Reshaping a minibinder for an S100-P-like protein

The surface this binder covers on the S100-P-like protein of Centroberyx is mostly helical. It combines a stretch rich in methionine and other hydrophobic residues, near the end of the chain, with a patch of threonine, tyrosine and isoleucine beside a glycine-rich loop. All structures and changes in binding described here are computed, not measured in the lab.

The target sequence is: MGRISQSMMSLIEIFNEYAAAEGNANTLTKTEVKKLFEEEIPTYLTGGKNQVEVDKLIQDLDEDGDSEVNFSEFMILISNLSCNFYEMMTAS

The starting minibinder, 87 residues long, is: SPSAIDYPAVVERAKEKAREIYEEYASQVSPKKARIIRREYEEVMEFLDDLLRKAEEGSREEAKEYALKAMQSVLGFQAFANYVANN

Folding the sequences together gives this model.
């Protein structure tokens, strides 16, 4: 199996693991989003020593206003992070 | 080489990105919001300076981890600045 497919399956598995912790198994609650960031992208939340409010992050991603993040919304976040990482990882 | 990422250079570019973010938001918000964003910017830059030093002193594998932390921190700063600007 190619590396792209492996990466996509890893993202799906990570999403499902956190979404299954409580509530609706196919969406991330506010608590689950916070936990996912703390464990998988920890320094994003700290920004150094200060914390970005997870509630506002969820509001920015929550297209249907139900205070939960579905897989499509999660992938929009991942895409934004990935593009910004790419810019910093490559010389200009 | 084109196939070898220079991880200390990644941290330097993260610092440049943080400065660009700060300058953009600070120019567009009230003085009170600009001070809030500046305080966070200063803390992020201290953290990035520490990461740069560690990336330069460490093994390649260690430098990769420090560069990852640097990129995460800068994007976290951007999210914070945007939050302050809009609330």
């Amino acid at each position: 199996m190619g590396r792209i497919s492996q990466s996509m399956m890893s993202l799906i598995e990570i999403f499902n693991e956190y979404a299954a912790a409580e509530g609706n198994a196919n969406t991330l609650t506010k608590t689950e989003v916070k936990k996912l960031f703390e464990e998988e992208i920890p320094t994003y939340l700290t920004g150094g020593k200060n914390q970005v409010e997870v509630d506002k992050l969820i509001q920015d991603l929550d297209e249907d206003g139900d205070s939960e993040v579905n897989f499509s919304e999660f992938m929009i976040l991942i895409s934004n992070l990935s593009c910004n990482f790419y810019e910093m990882m490559t010389a200009s | 080489s084109p196939s070898a990422i220079d991880y200390p250079a990644v941290v330097e570019r993260a610092k440049e990105k943080a400065r660009e973010i700060y300058e953009e938001y600070a120019s567009q918000v009230s003085p009170k919001k600009a001070r809030i964003i500046r305080r966070e910017y200063e803390e992020v830059m201290e953290f990035l300076d520490d990461l740069l030093r560690k990336a330069e002193e460490g093994s390649r594998e260690e430098a990769k981890e420090y560069a990852l932390k640097a990129m995460q921190s800068v994007l976290g700063f951007q999210a914070f600045a945007n939050y302050v600007a809009n609330n």

At the start, the binder's first helix sets Val10, Arg13 and Lys17 against target residues Glu87 to Thr90. Its third helix lays Leu68, Met71 and Leu75 around the target's Phe85, while Lys69 and Gln72 meet the target's Thr43. Each mutant is built on and compared with the baseline, meaning the best design so far.

With K69Y, F77R and A79K, predicted binding comes out far weaker than for the baseline. All three lie in the third helix, where Lys69 rests on the target's Thr43, Ala79 grazes its Tyr44, and Phe77 has no lasting contact. The mutant cannot be placed reliably on the target, so no single mutation can be blamed.

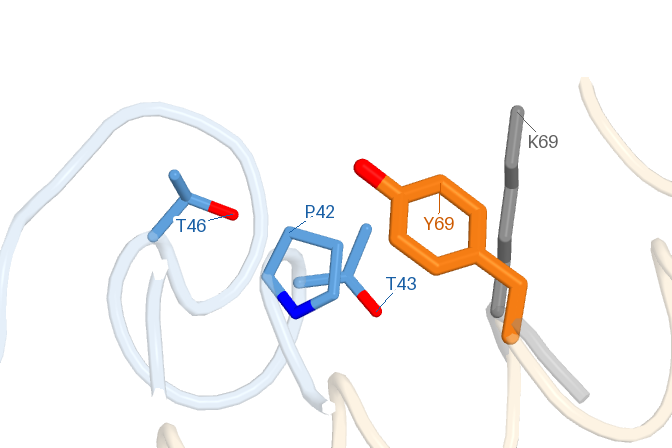
K69Y laid onto the earlier pose near target Pro42, Thr43 and Thr46, with the old side chain gray, the new one orange and target residues blue. Only one of the repeated predictions is pictured each time, with dashes for its possible hydrogen bonds; only those that persist from model to model count as bonds in the text.

When I5R is tried, modelled binding drops. Ile5, in a binder loop, brushes the target's Met89, whereas arginine finds no steady partner. Binder Arg13 gains packing on the target's Ala91, but the light hydrophobic touch that is lost may be worth more.

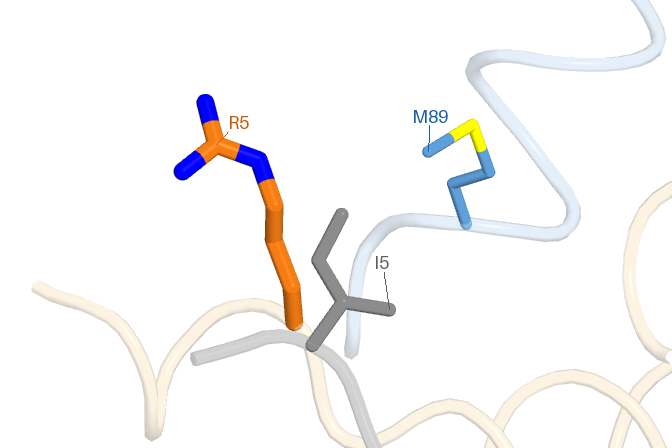
I5R beside target Met89.

The predicted outcome of K17L with A79I is a greatly destabilized complex. In the baseline, Lys17 forms a salt bridge with the target's Glu87 and lies against its Met88. Leucine cannot pair with a charge, and isoleucine at 79 might crowd the target's Tyr44, but without a dependable pose both explanations are guesses.

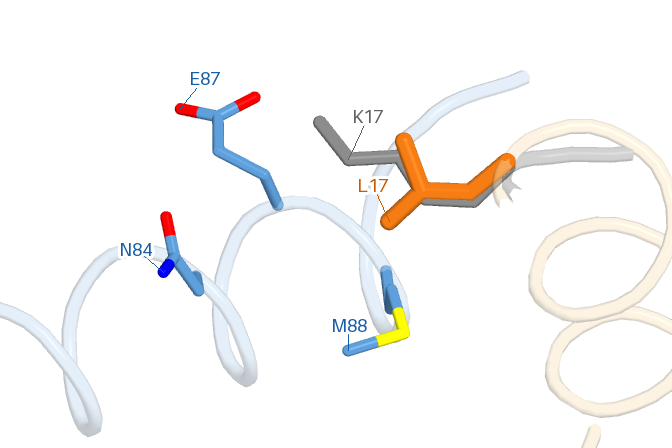
K17L with target Asn84, Glu87 and Met88.

Assuming the binder acquires F47L, the complex is expected to be about as stable as before. Phe47, in the second helix, has no steady target contact, while leucine settles against the target's Thr46, as does binder Glu43. These added contacts bring no clear benefit, and the mutation is not kept.

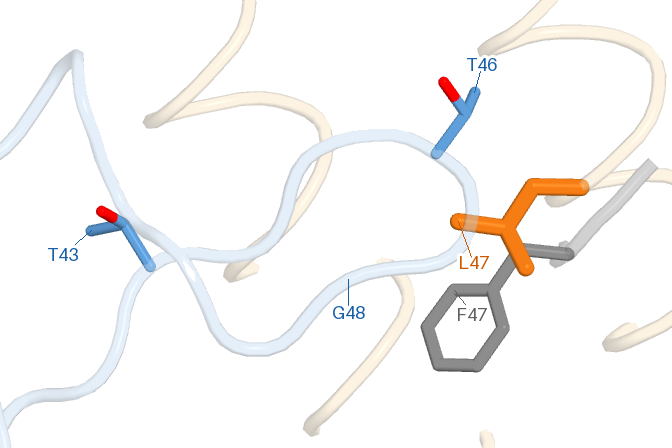
F47L near target Thr43, Thr46 and Gly48.

Under E40D and S73E, predicted binding is essentially unaffected. Both original residues only skim the target. Asp40 now forms a salt bridge with the target's Lys49, and Glu73 hydrogen bonds to the backbone of its Tyr44 and Leu45. The cost of taking charged groups out of water may offset these gains. The baseline stays.

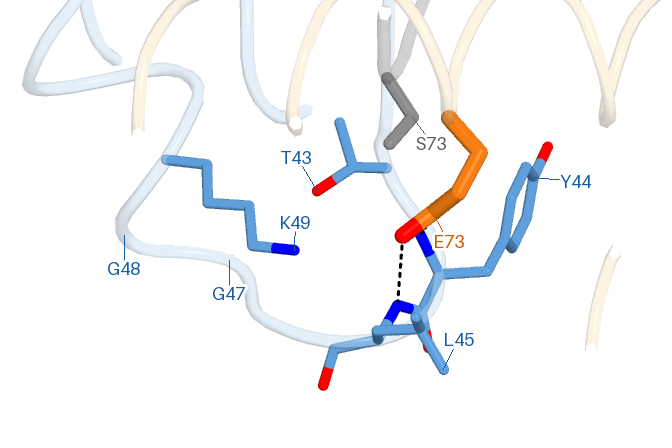
S73E with target Tyr44, Leu45 and their neighbours.

Our calculations indicate that R13H, E43R and Y83V together strongly disfavor complex formation. Arg13 hydrogen bonds to the target backbone at Met88, Met89 and Thr90, a span the shorter histidine may not cover. E43R also puts a positive charge near the target's Lys49, while Tyr83 has no steady contact to lose. No trustworthy pose emerges to separate these effects.

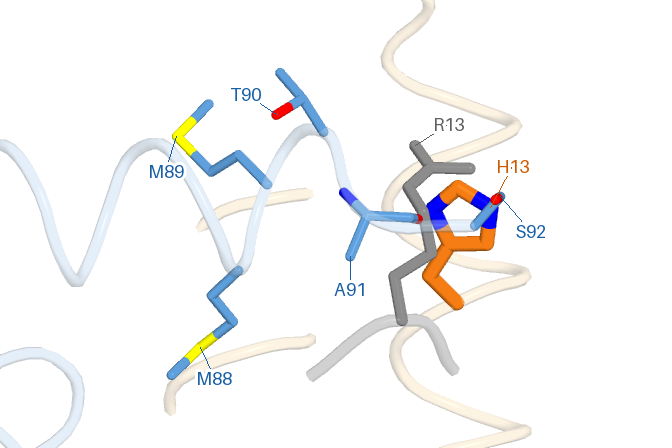
R13H beside target residues Met88 through Ser92.

With I5V, E40Q and Y83F, computed binding comes out far weaker than for the baseline. Ile5 brushes the target's Met89, Glu40 skims its Thr46 and Gly47, and Tyr83 has no regular partner. Such slight contacts do not explain why conservative mutations leave the binder without a clear placement.

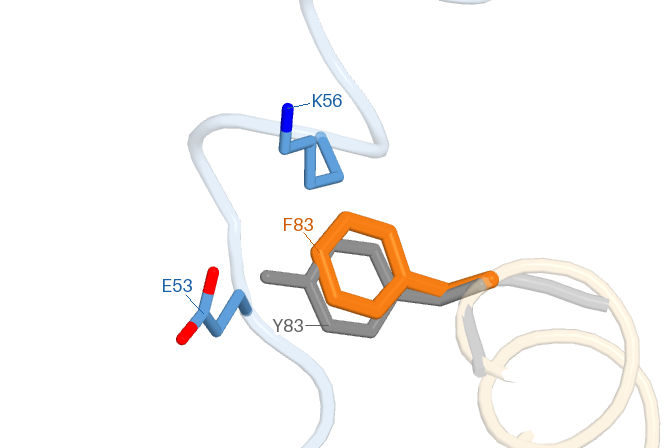
Y83F laid onto the earlier pose near target Glu53 and Lys56.

When V10A is tried, binding drops in the prediction. Val10 sits against the target's Met89, and with alanine the binder's position becomes uncertain. Since this mutation comes alone, it suggests that valine's extra hydrophobic bulk is needed to meet the methionine.

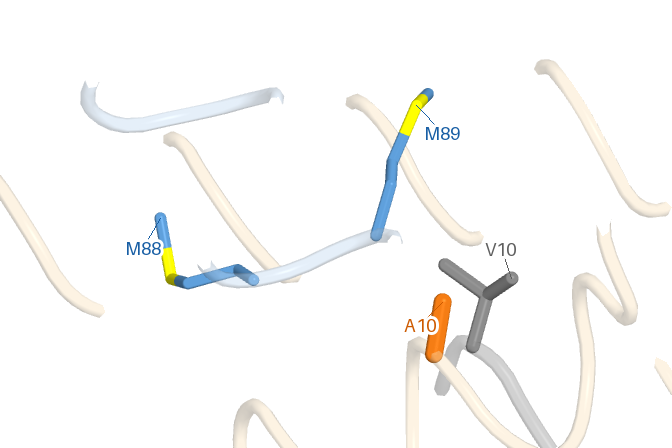
V10A beside target Met88 and Met89.

The computed outcome of Q72E is a more stable complex. Like glutamine, glutamate nestles against the target's Ile41, Thr43 and Tyr44 and hydrogen bonds to Thr43, though the bond to that residue's backbone is lost. Binder Phe47 also comes to rest on the target's Thr43 and Gly47. A carboxylate may be a better partner for the threonine hydroxyl while filling nearly the same space. Q72E joins the baseline.

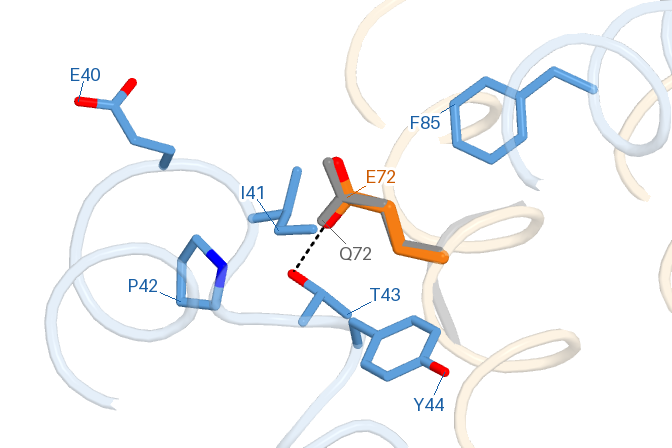
Q72E among target Ile41, Thr43, Tyr44 and Phe85.

Assuming the binder acquires K17L, V44L and Y83P, the complex is predicted to be far less stable. Lys17 in this baseline engages the target's Asn84, Glu87 and Met88, Val44 grazes its loop glycines, and Tyr83 leans on its Lys56. The mutant has no reliable pose. Losing the lysine is a suspect again, but proline could also disrupt the third helix.

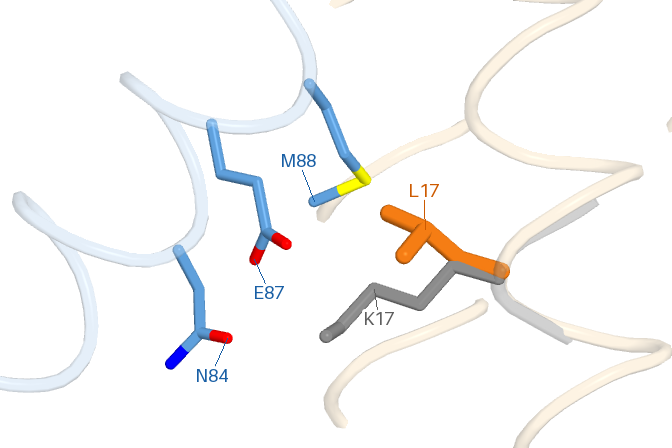
K17L laid onto the earlier pose by target Asn84, Glu87 and Met88.

Under M71W and L75V, modelled binding is much worse. Met71 lies across the target's Phe85, Met88 and Met89, and Leu75 fits among its Tyr44, Leu81, Asn84, Phe85 and Met88. No convincing arrangement survives. Tryptophan may be too bulky for this hydrophobic centre, valine too short, or both.

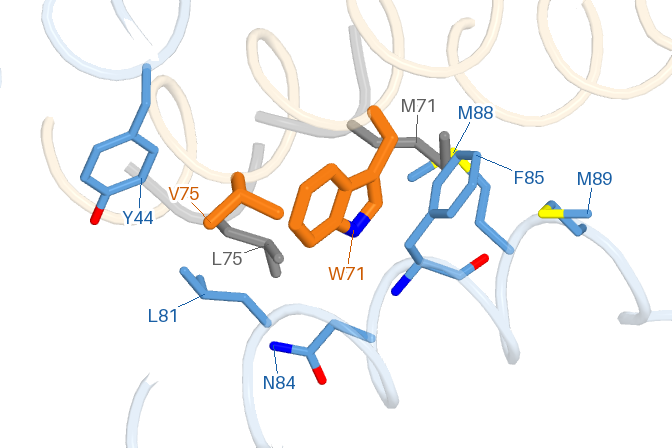
M71W and L75V with target Tyr44, Leu81, Phe85, Met88 and Met89.

Our calculations indicate that E72L with S73Y disfavors complex formation. Leu72 keeps the glutamate's packing and adds the target's Phe85, but cannot hydrogen bond to its Thr43. Tyr73 presses on the target's Thr46, where serine only skimmed the surface. The binder shifts, losing Phe47's contacts and Lys17's bond to the target's Asn84. Extra packing seems not to compensate for the missing polar bond or the bulk at 73.

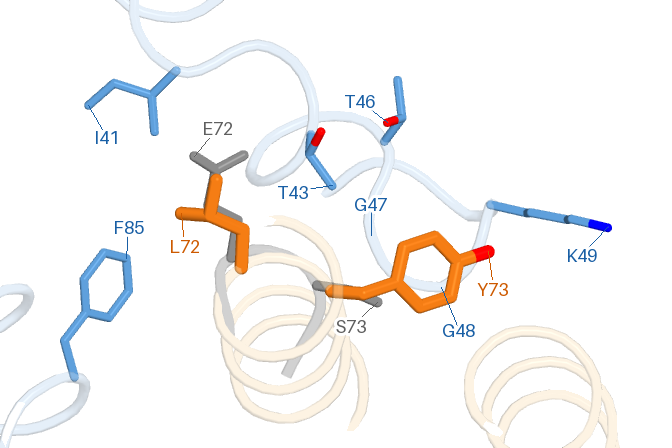
E72L and S73Y near target Ile41, Thr43, Thr46 and Phe85.

With A14R, E40Y and L68F, predicted binding comes out much weaker than for the baseline. Ala14 and Leu68 lightly touch the target's Met88 and Phe85 respectively, and Glu40 now hydrogen bonds to its Asn50. Every replacement is larger, so crowding is plausible, though the mutant's placement is too uncertain to show it.

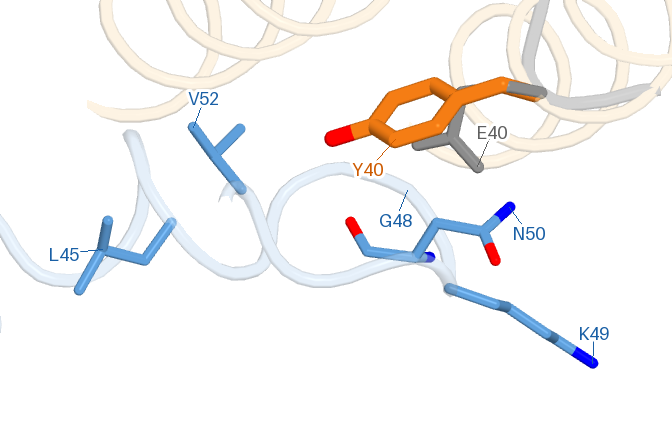
E40Y laid onto the earlier pose near target Gly48, Lys49 and Asn50.

When E40D is tried with S73A, modelled binding rises. Position 40 trades its bond to the target's Asn50 for one to the Gly48 backbone and a salt bridge with Lys49, while Ala73 stays in light contact. Among other adjustments, binder Leu68 closes onto the target's Phe85 and Glu72 leaves its Tyr44. E40D gave no gain alongside S73E, so the partner at 73 or the presence of Glu72 may make the difference. Both mutations are carried forward.

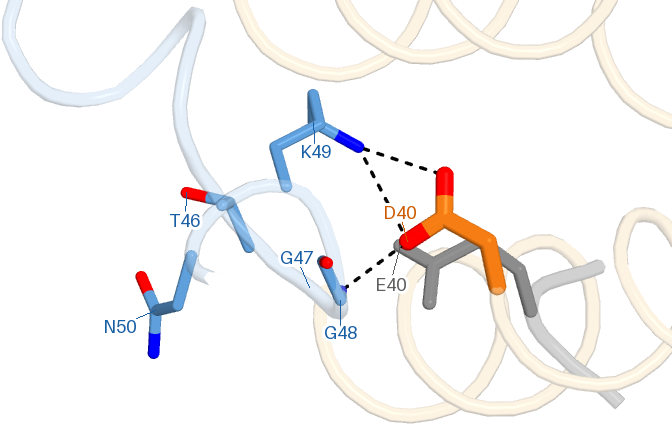
E40D beside the target loop from Thr46 to Asn50.

The predicted outcome of S3G, K69Q and Y83S is a greatly stabilized complex. Ser83 hydrogen bonds to the target's Asp60, replacing tyrosine's packing on its Lys56. Loop position 3 still has no steady contact, and Gln69 rests on the target's Thr43 as lysine did. Binder Arg39 gains a salt bridge with the target's Glu53 and a bond to its Gly48 backbone, while Lys17 loses its bond to the target's Asn84. The small serine may let this side of the binder settle closer, but its effect is not isolated. All three enter the baseline.

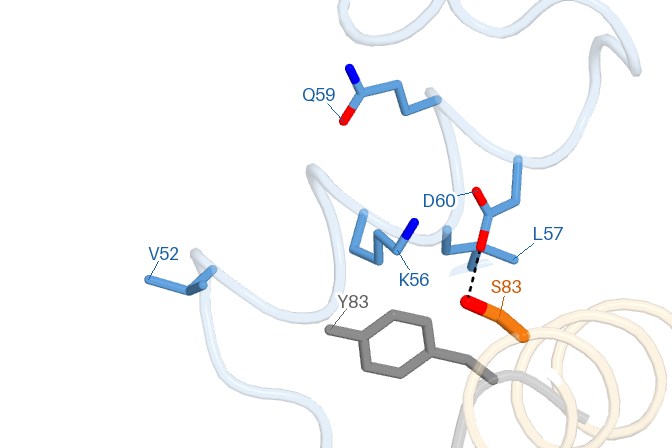
Y83S with target Lys56, Leu57 and Asp60.

Assuming the binder acquires I36V, L75M and F80Y, the complex is expected to be less stable. Val36 loses a faint contact with the target's Glu53, and Met75 keeps leucine's partners except the target's Met88. Position 80 moves from the target's Lys49 and Glu53 to its Asn50. Binder Arg39 also loses its new bonds and Asp40 its backbone bond, and these losses apparently outweigh contacts regained elsewhere. The baseline stays.

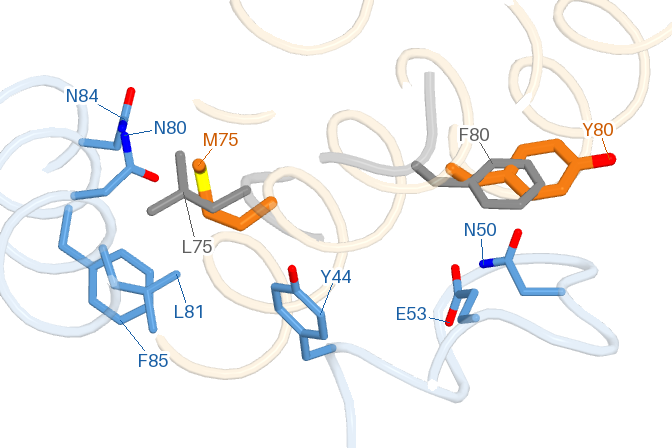
L75M and F80Y with target Tyr44, Asn50, Glu53, Leu81 and Phe85.

The best design overall carries S3G, E40D, K69Q, Q72E, S73A and Y83S, and is predicted to bind far better than the start, with a confidently modelled interface.

Its sequence is: SPGAIDYPAVVERAKEKAREIYEEYASQVSPKKARIIRRDYEEVMEFLDDLLRKAEEGSREEAKEYALQAMEAVLGFQAFANSVANN

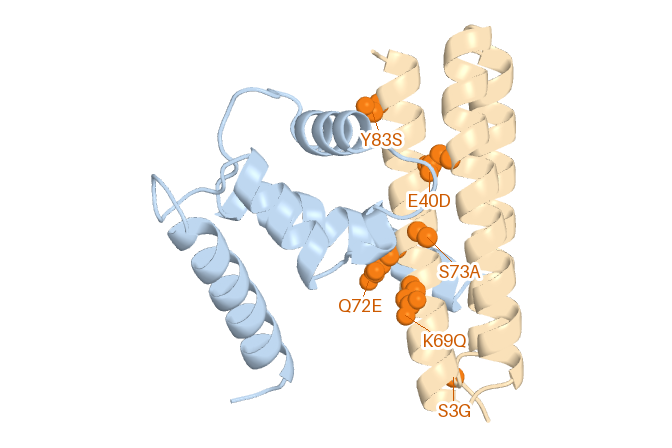
The final complex, with the target pale blue, the binder pale orange and side chains that differ from the start as orange spheres.

The predictions favor a binder that covers the target's Phe85, Met88 and Met89 with medium-sized hydrophobic side chains: Val10, Leu68, Met71 and Leu75. Beside them, the long Arg13 bonds to the backbone at the end of the target helix, and Lys17 lies on the target's Met88. At binder position 72, glutamate is preferred over glutamine against the target's Thr43.

Along the target's loop and the helix after it, the favored contacts are largely polar, with binder Asp40, Arg39 and Ser83 meeting target Lys49, Glu53 and Asp60 respectively, supported by packing from binder Phe47 and Phe80. Binder position 73 does best small. These preferences come from combined mutations, so they are less certain.

The clearest things to avoid are shrinking Val10 and putting arginine at position 5. On the evidence of grouped mutations, the predictions also argue against replacing Arg13 or Lys17, reshaping Met71 and Leu75, or adding bulk at binder positions 14, 73 and 79.